# Fitting a helical minibinder to HybG

A binder for this site on HybG, a bacterial protein of the hydrogenase-2 operon, faced a mixed chemical problem. Leucine and isoleucine side chains offered nonpolar surface to cover, but they lay among polar side chains and backbone groups that need hydrogen-bond partners once water is displaced. All structures and binding outcomes here were computed, and none was measured.

Target sequence: MRSMCLAVPIKVVEVLEGQMAIGEQMGVQVEFSTALLGAVQLGDYVLVHTGIAIETLDEADAQETLSIWNELNSTLGS

Starting binder, 84 residues: SMFSEEVRREARRIIREIAEVWDRVEEAYENNEDVYEAIEEAARDLLEKLERLAEIAPELVEEFGDRIIMSFLMLVREILRAHQ

Predicted starting complex, target first:
Amino acid sequence: MRSMCLAVPIKVVEVLEGQMAIGEQMGVQVEFSTALLGAVQLGDYVLVHTGIAIETLDEADAQETLSIWNELNSTLGS
Amino acid sequence: SMFSEEVRREARRIIREIAEVWDRVEEAYENNEDVYEAIEEAARDLLEKLERLAEIAPELVEEFGDRIIMSFLMLVREILRAHQ
């Protein structure tokens, strides 16, 4: 529950050739492979492990996860 | 796509299982369990899962296998550093 349910979604910001993409995760851009997914589009949310996208999330699930992270970050402050 | 739909689905399942290997090691540390035993079991499990992945998608293991192994070793290093 803790680690899998709290994985930080990555928002696709650029689709590259060769089944690769760039996404944004908490303000940092990361590159990953999309070879195991169907077509990905700008604005899609994905979960990535070791550079390989393994799951797409709908926006509601992604925003729910991001909301938890934002709440946690605001309470930790320091 | 270079992979069939069935291969993609099974490869995603195996990689999810690989990700869970990380979780088990972290959970053992957090729960004050024997981290050395957990690391040994996780390493065996990881190698078995990488072997399964290589059977259906050898190109993924060729391209990402070193990254997967190094990521696991970095976790082990962090756990052992914190355990001392």

The starting binder used mainly its first and third helices. Its F3, R8, A11, R12 and L60 surrounded the target's loop residue L36, while its I15 and F64 met the strand residue I52. Its A19 and W22 faced the target's H49, and its R67 and I68 faced the target's T50.

Each candidate was made from the working design, the best up to that point, and compared with it. Mutations always refer to the binder.

## R8->W and L60->I

In silico, R8->W with L60->I lowered affinity sharply. Both original residues had rested against the target's L36, and the candidate could not be placed reliably on HybG. A bulky indole or a leucine-to-isoleucine change in branching might have disturbed the fit around L36, but their effects could not be separated.

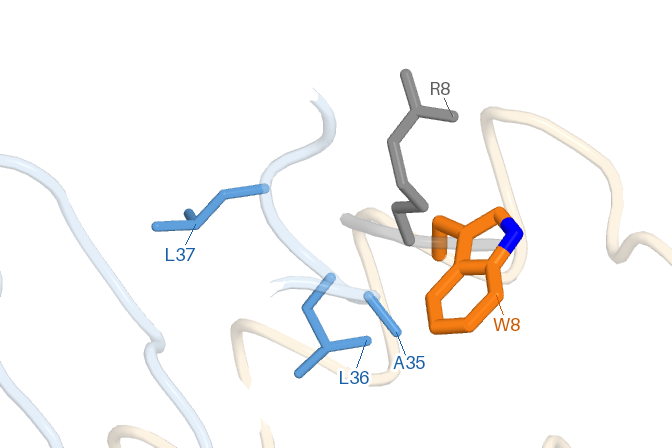
R8->W beside the target's A35, L36 and L37, with the old side chain gray, the new one orange and target residues blue. The close-ups each come from a single predicted structure, whose polar contacts are dashed; some don't hold up in repeat predictions, and the text doesn't count them.

## A11->I and R16->F

With A11->I and R16->F in place, the target was predicted to be engaged far more weakly. A11 had touched the target's L36, while R16 had made a hydrogen bond to the backbone of I54 and a salt bridge to E55. No dependable complex emerged. Phenylalanine can make neither polar interaction, and isoleucine may have needed more room than alanine left.

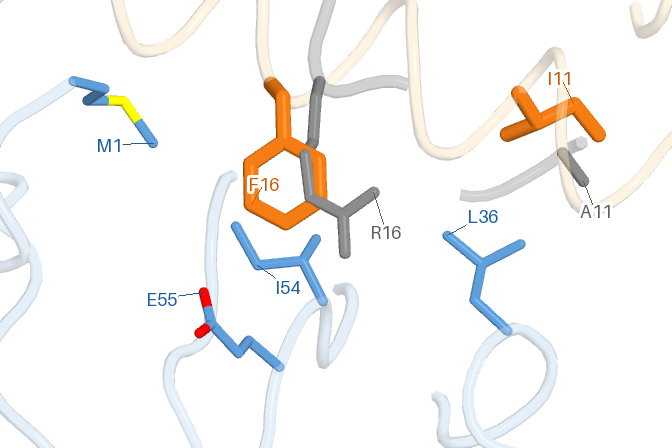
R16->F and A11->I with the target's M1, L36, I54 and E55.

## R8->N and E20->P

Swapping in R8->N and E20->P left a much weaker predicted binder, with no trustworthy binding geometry. R8 had lain against the target's L36, whereas E20 had no persistent contact. Proline lacks the amide hydrogen that a helix needs, so it may have distorted helix 1, although the shorter residue at position 8 could also have contributed.

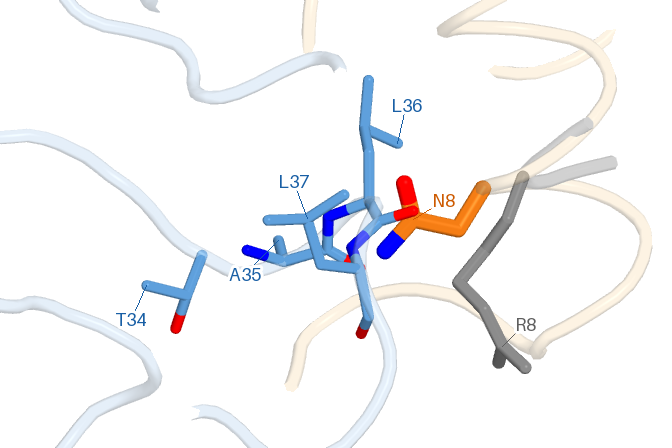
R8->N, overlaid on the earlier design's pose, near the target's T34, A35, L36 and L37.

## R12->M and R16->M

The candidate carrying R12->M and R16->M was expected to bind far less readily, and its position on the target was uncertain. R12 had hydrogen-bonded to the backbone of the target's L36 while lying against L36 and I54, and R16 had bonded to the I54 backbone and paired with E55. Methionine keeps a long, flexible chain but discards the charge and the hydrogen-bond donors, which suggested that at least one of these positions needed its polar tip.

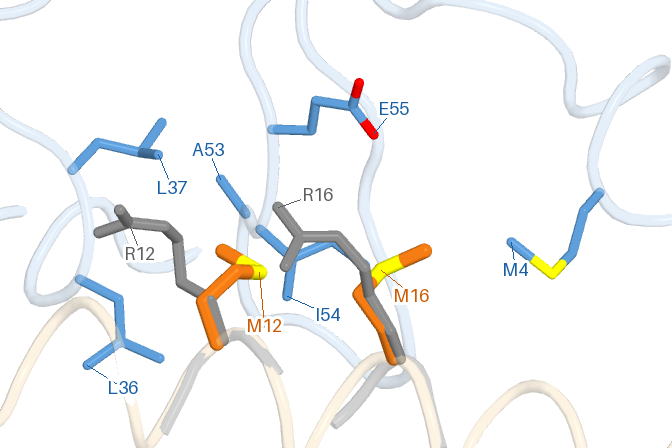
R12->M and R16->M, overlaid on the earlier pose, with the target's M4, L36, L37, I54 and E55.

## I68->V

I68->V made the binder bind worse in the calculation. Valine still touched the target's T50, as isoleucine had, but elsewhere the binder's R16 lost its hydrogen bond to the target's I54 backbone. Removing a carbon may have shifted the fit in this background, though the contacts did not show how.

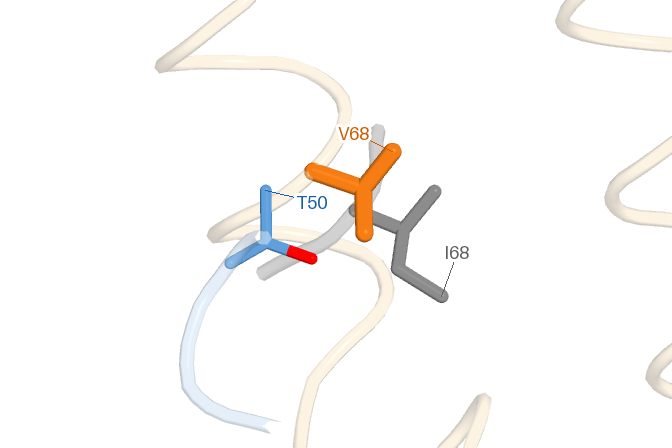
I68->V next to the target's T50.

## R8->N and A19->F

Computationally, R8->N with A19->F caused a large drop in affinity. R8 had contacted the target's L36 and A19 its H49, and the candidate had no well-defined bound arrangement. A phenyl ring may not have fitted where a methyl group had sufficed. However, asparagine at position 8 had now appeared in two poor candidates, so it remained a suspect too.

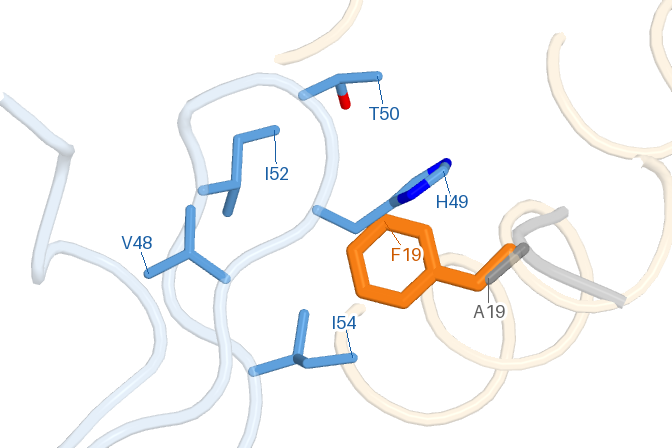
A19->F, overlaid on the earlier pose, near the target's H49, T50, I52 and I54.

## A11->F and L60->V

With A11->F and L60->V, the modelled binder engaged HybG much less well and could not be positioned with confidence. Both parent residues had touched the target's L36. Enlarging position 11 had again accompanied a large loss, consistent with crowding, but so had putting a beta-branched residue at position 60.

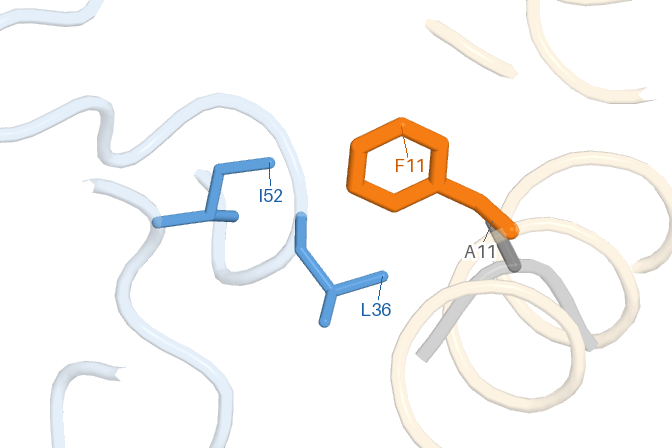
A11->F with the target's L36 and I52.

## W22->H and F64->L

Introducing W22->H and F64->L gave a weaker predicted binder. W22 had leaned on the target's H49, and F64 had spread across S33, G51 and I52. The new complex was too uncertain to read contacts from. Both mutations shrank a broad aromatic surface, which plausibly left the target less well covered.

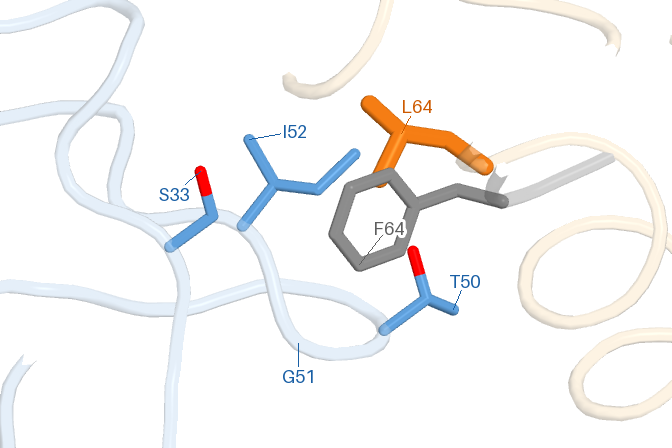
F64->L, overlaid on the earlier pose, with the target's S33, T50, G51 and I52.

## F3->A and F64->Y

Bearing F3->A and F64->Y, the binder was predicted to bind less readily. Alanine gave up the contacts F3 had made with the target's A35 and L36, although the binder's M2 now reached L36. Tyrosine kept those of F64 with S33, G51 and I52. The missing ring at position 3 was the visible loss, but a cost from the added hydroxyl could not be excluded.

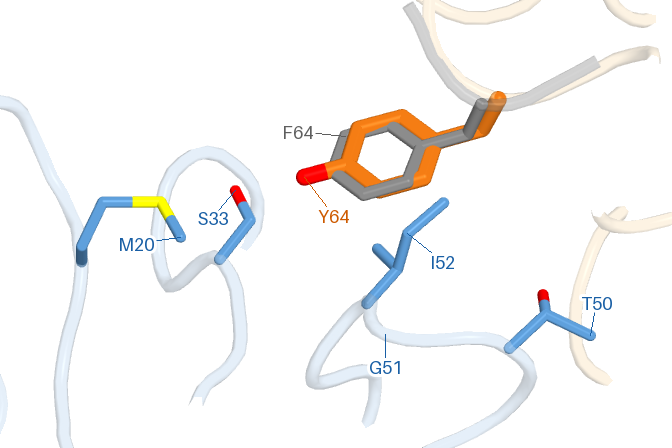
F64->Y with the target's M20, S33, G51 and I52.

## R67->P and I68->F

R67->P together with I68->F worsened computed binding. Both original residues had touched the target's T50. Proline only grazed it, while F68 kept T50 and extended to H49 and I52. The wider contact did not rescue the candidate, perhaps because proline strained helix 3. None of the mutations so far had been retained.

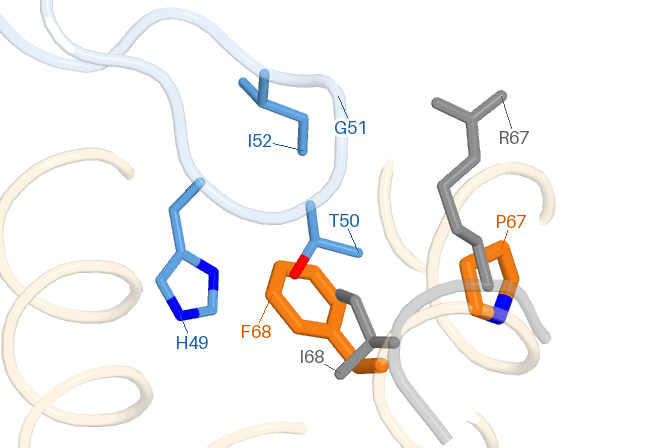
I68->F and R67->P with the target's H49, T50, G51 and I52.

## W22->F and R67->F

In silico, W22->F with R67->F raised affinity. F22 kept the contact that tryptophan had made with the target's H49 and added T50, which F67 also touched, as arginine had. Elsewhere the binder's L60 gained the target's I52, and its I15 lost H49. Phenyl rings may have suited the methyl group of T50 and the ring of H49, though neither mutation could take the credit alone. Both entered the working design.

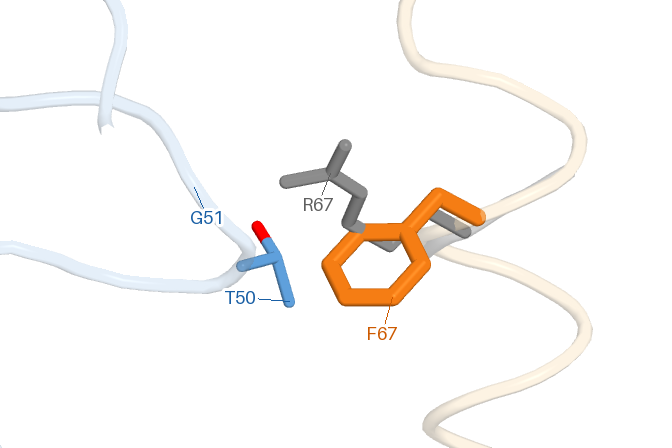
R67->F beside the target's T50 and G51.

## L60->D

With L60->D in place, predicted engagement was far poorer, and no reliable complex was obtained. Leucine had bridged the target's L36 and I52. This mutation came alone, so the loss belonged to position 60. The likely cause was exchanging a well-fitted hydrocarbon for a carboxylate, which is costly to strip of water between nonpolar side chains.

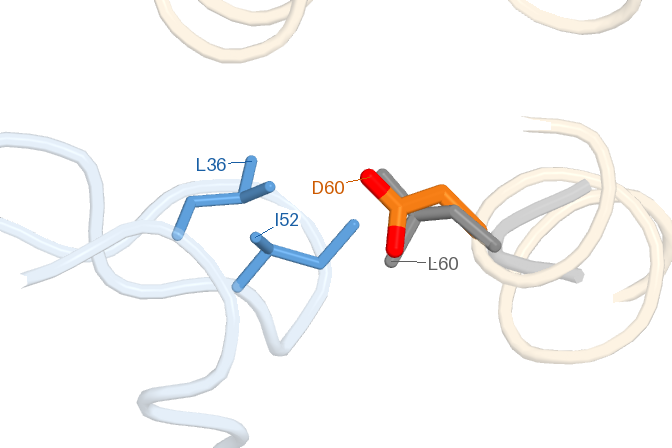
L60->D, overlaid on the earlier pose, with the target's L36 and I52.

## F3->Y and R8->Q

Swapping in F3->Y and R8->Q produced a stronger predicted binder. Tyrosine preserved the ring's contacts with the target's A35 and L36. Glutamine lay against L36, as arginine had, and added hydrogen bonds to the backbone of A35 and L37. Its amide can both donate and accept, and it reaches one carbon farther than asparagine, which may have suited this loop. The new bonds were an attractive explanation, but tyrosine may have helped too. Both mutations were carried forward.

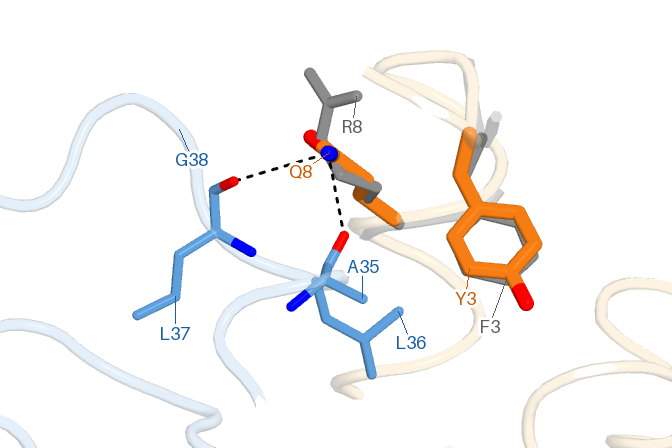
R8->Q and F3->Y with the target's A35, L36, L37 and G38.

## A11->G

Once it carried A11->G, the binder was expected to bind more readily. Alanine had pressed against the target's L36, which glycine merely brushed. The binder's F64 gained the target's M20, while its Y3 lost L36 and its Q8 lost the bond to A35.

The contacts alone did not account for the gain. Glycine usually destabilizes a helix, but removing the methyl group may have let L36 sit more comfortably, in keeping with the poor candidates containing isoleucine or phenylalanine here. G11 joined the working design.

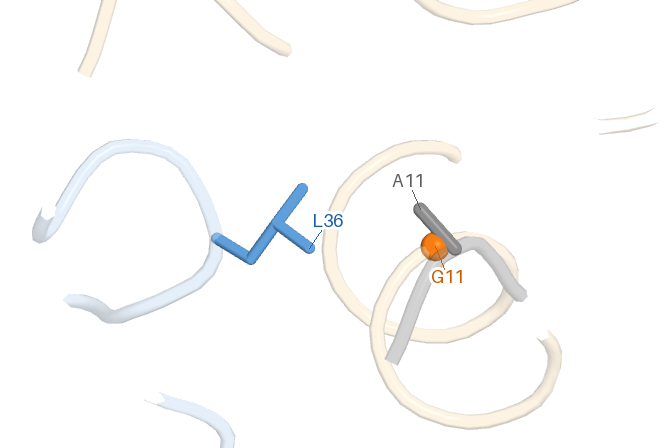
A11->G facing the target's L36.

## A42->G and I68->V

A42->G with I68->V left computed binding about the same. Position 42, in helix 2, made no lasting target contact as either residue, and valine kept the isoleucine's contact with the target's T50. The earlier cost of valine was not evident, so either the background mattered or glycine offset it. The working design was unchanged.

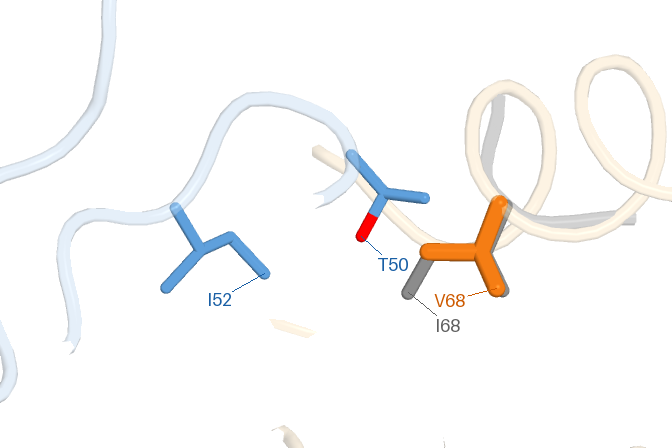
I68->V with the target's T50 and I52.

## F22->I

In silico, F22->I lowered affinity. Phenylalanine had covered the target's H49 and T50, whereas isoleucine only skimmed H49, and the binder's F64 also lost the target's M20. A branched aliphatic side chain apparently lacked the reach and flat face of the ring. The mutation was not kept.

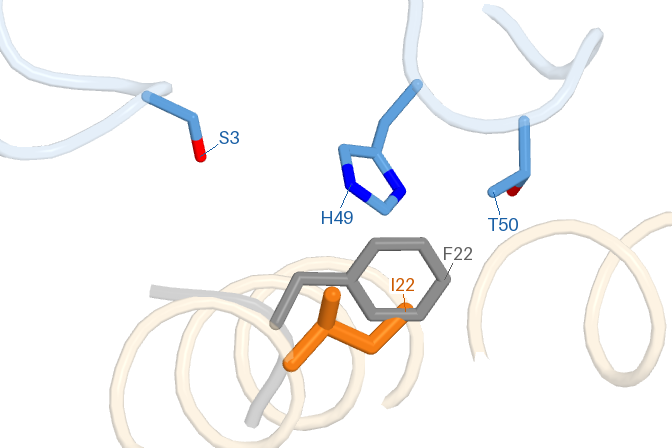
F22->I near the target's S3, H49 and T50.

## V7->T and I68->V

With V7->T and I68->V, the target was engaged less well in the prediction. V7 had made slight contact with the target's L36, and threonine made no consistent contact. V68 still met T50, and the binder's Q8 regained its bond to the target's A35 backbone. Since valine at 68 had just been tolerated alongside A42->G, the more polar position 7 was a plausible cause, but an unproven one. Neither mutation was kept.

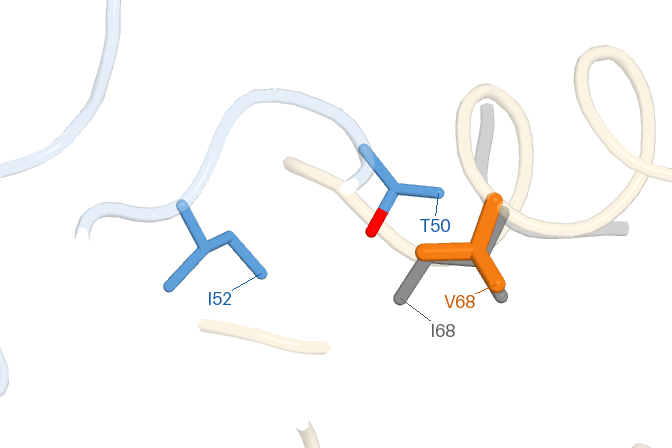
I68->V alongside the target's T50 and I52.

## The resulting design

The best design carried F3->Y, R8->Q, A11->G, W22->F and R67->F. It was predicted to bind far better than the starting binder, through a confidently modelled interface.

Final sequence: SMYSEEVQREGRRIIREIAEVFDRVEEAYENNEDVYEAIEEAARDLLEKLERLAEIAPELVEEFGDFIIMSFLMLVREILRAHQ

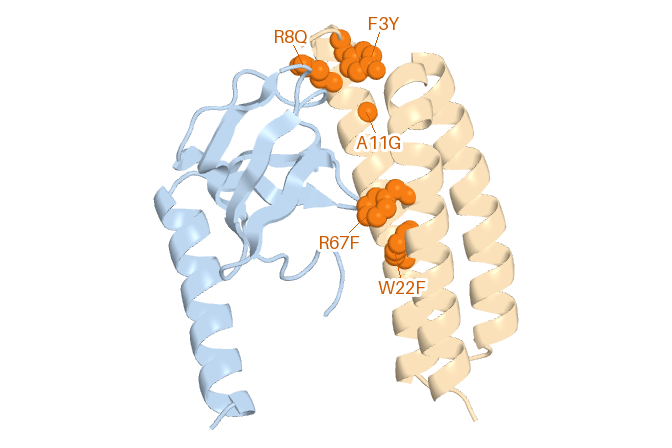
The final complex, with the target pale blue, the binder pale orange and side chains that differ from the start as orange spheres.

## What HybG asked of a binder

The predictions favored a nonpolar center, with the binder's I15 against the target's I52 and I54, L60 spanning L36 and I52, and F64 across M20, S33, G51 and I52. Around the target's H49 and T50 they favored phenylalanine at binder positions 22 and 67, with isoleucine at 68. Position 11 did best as glycine, leaving room for L36, and the best design kept a small A19 and an aromatic ring at position 3.

Polar groups complemented that center. The binder's Q8, R12 and R16 bonded to the target backbone at L37, L36 and I54, respectively. At the edges, its N-terminus met the target's Q19 and A35, its D23 bonded to S3, and its E30 paired with R2, although these interactions were never probed by mutation.

The clearest things to avoid were aspartate at 60 and isoleucine in place of the ring at 22. Paired mutations also argued, less directly, against bulk at 11 or 19, proline within the helices, and nonpolar replacements for the arginines at 12 and 16.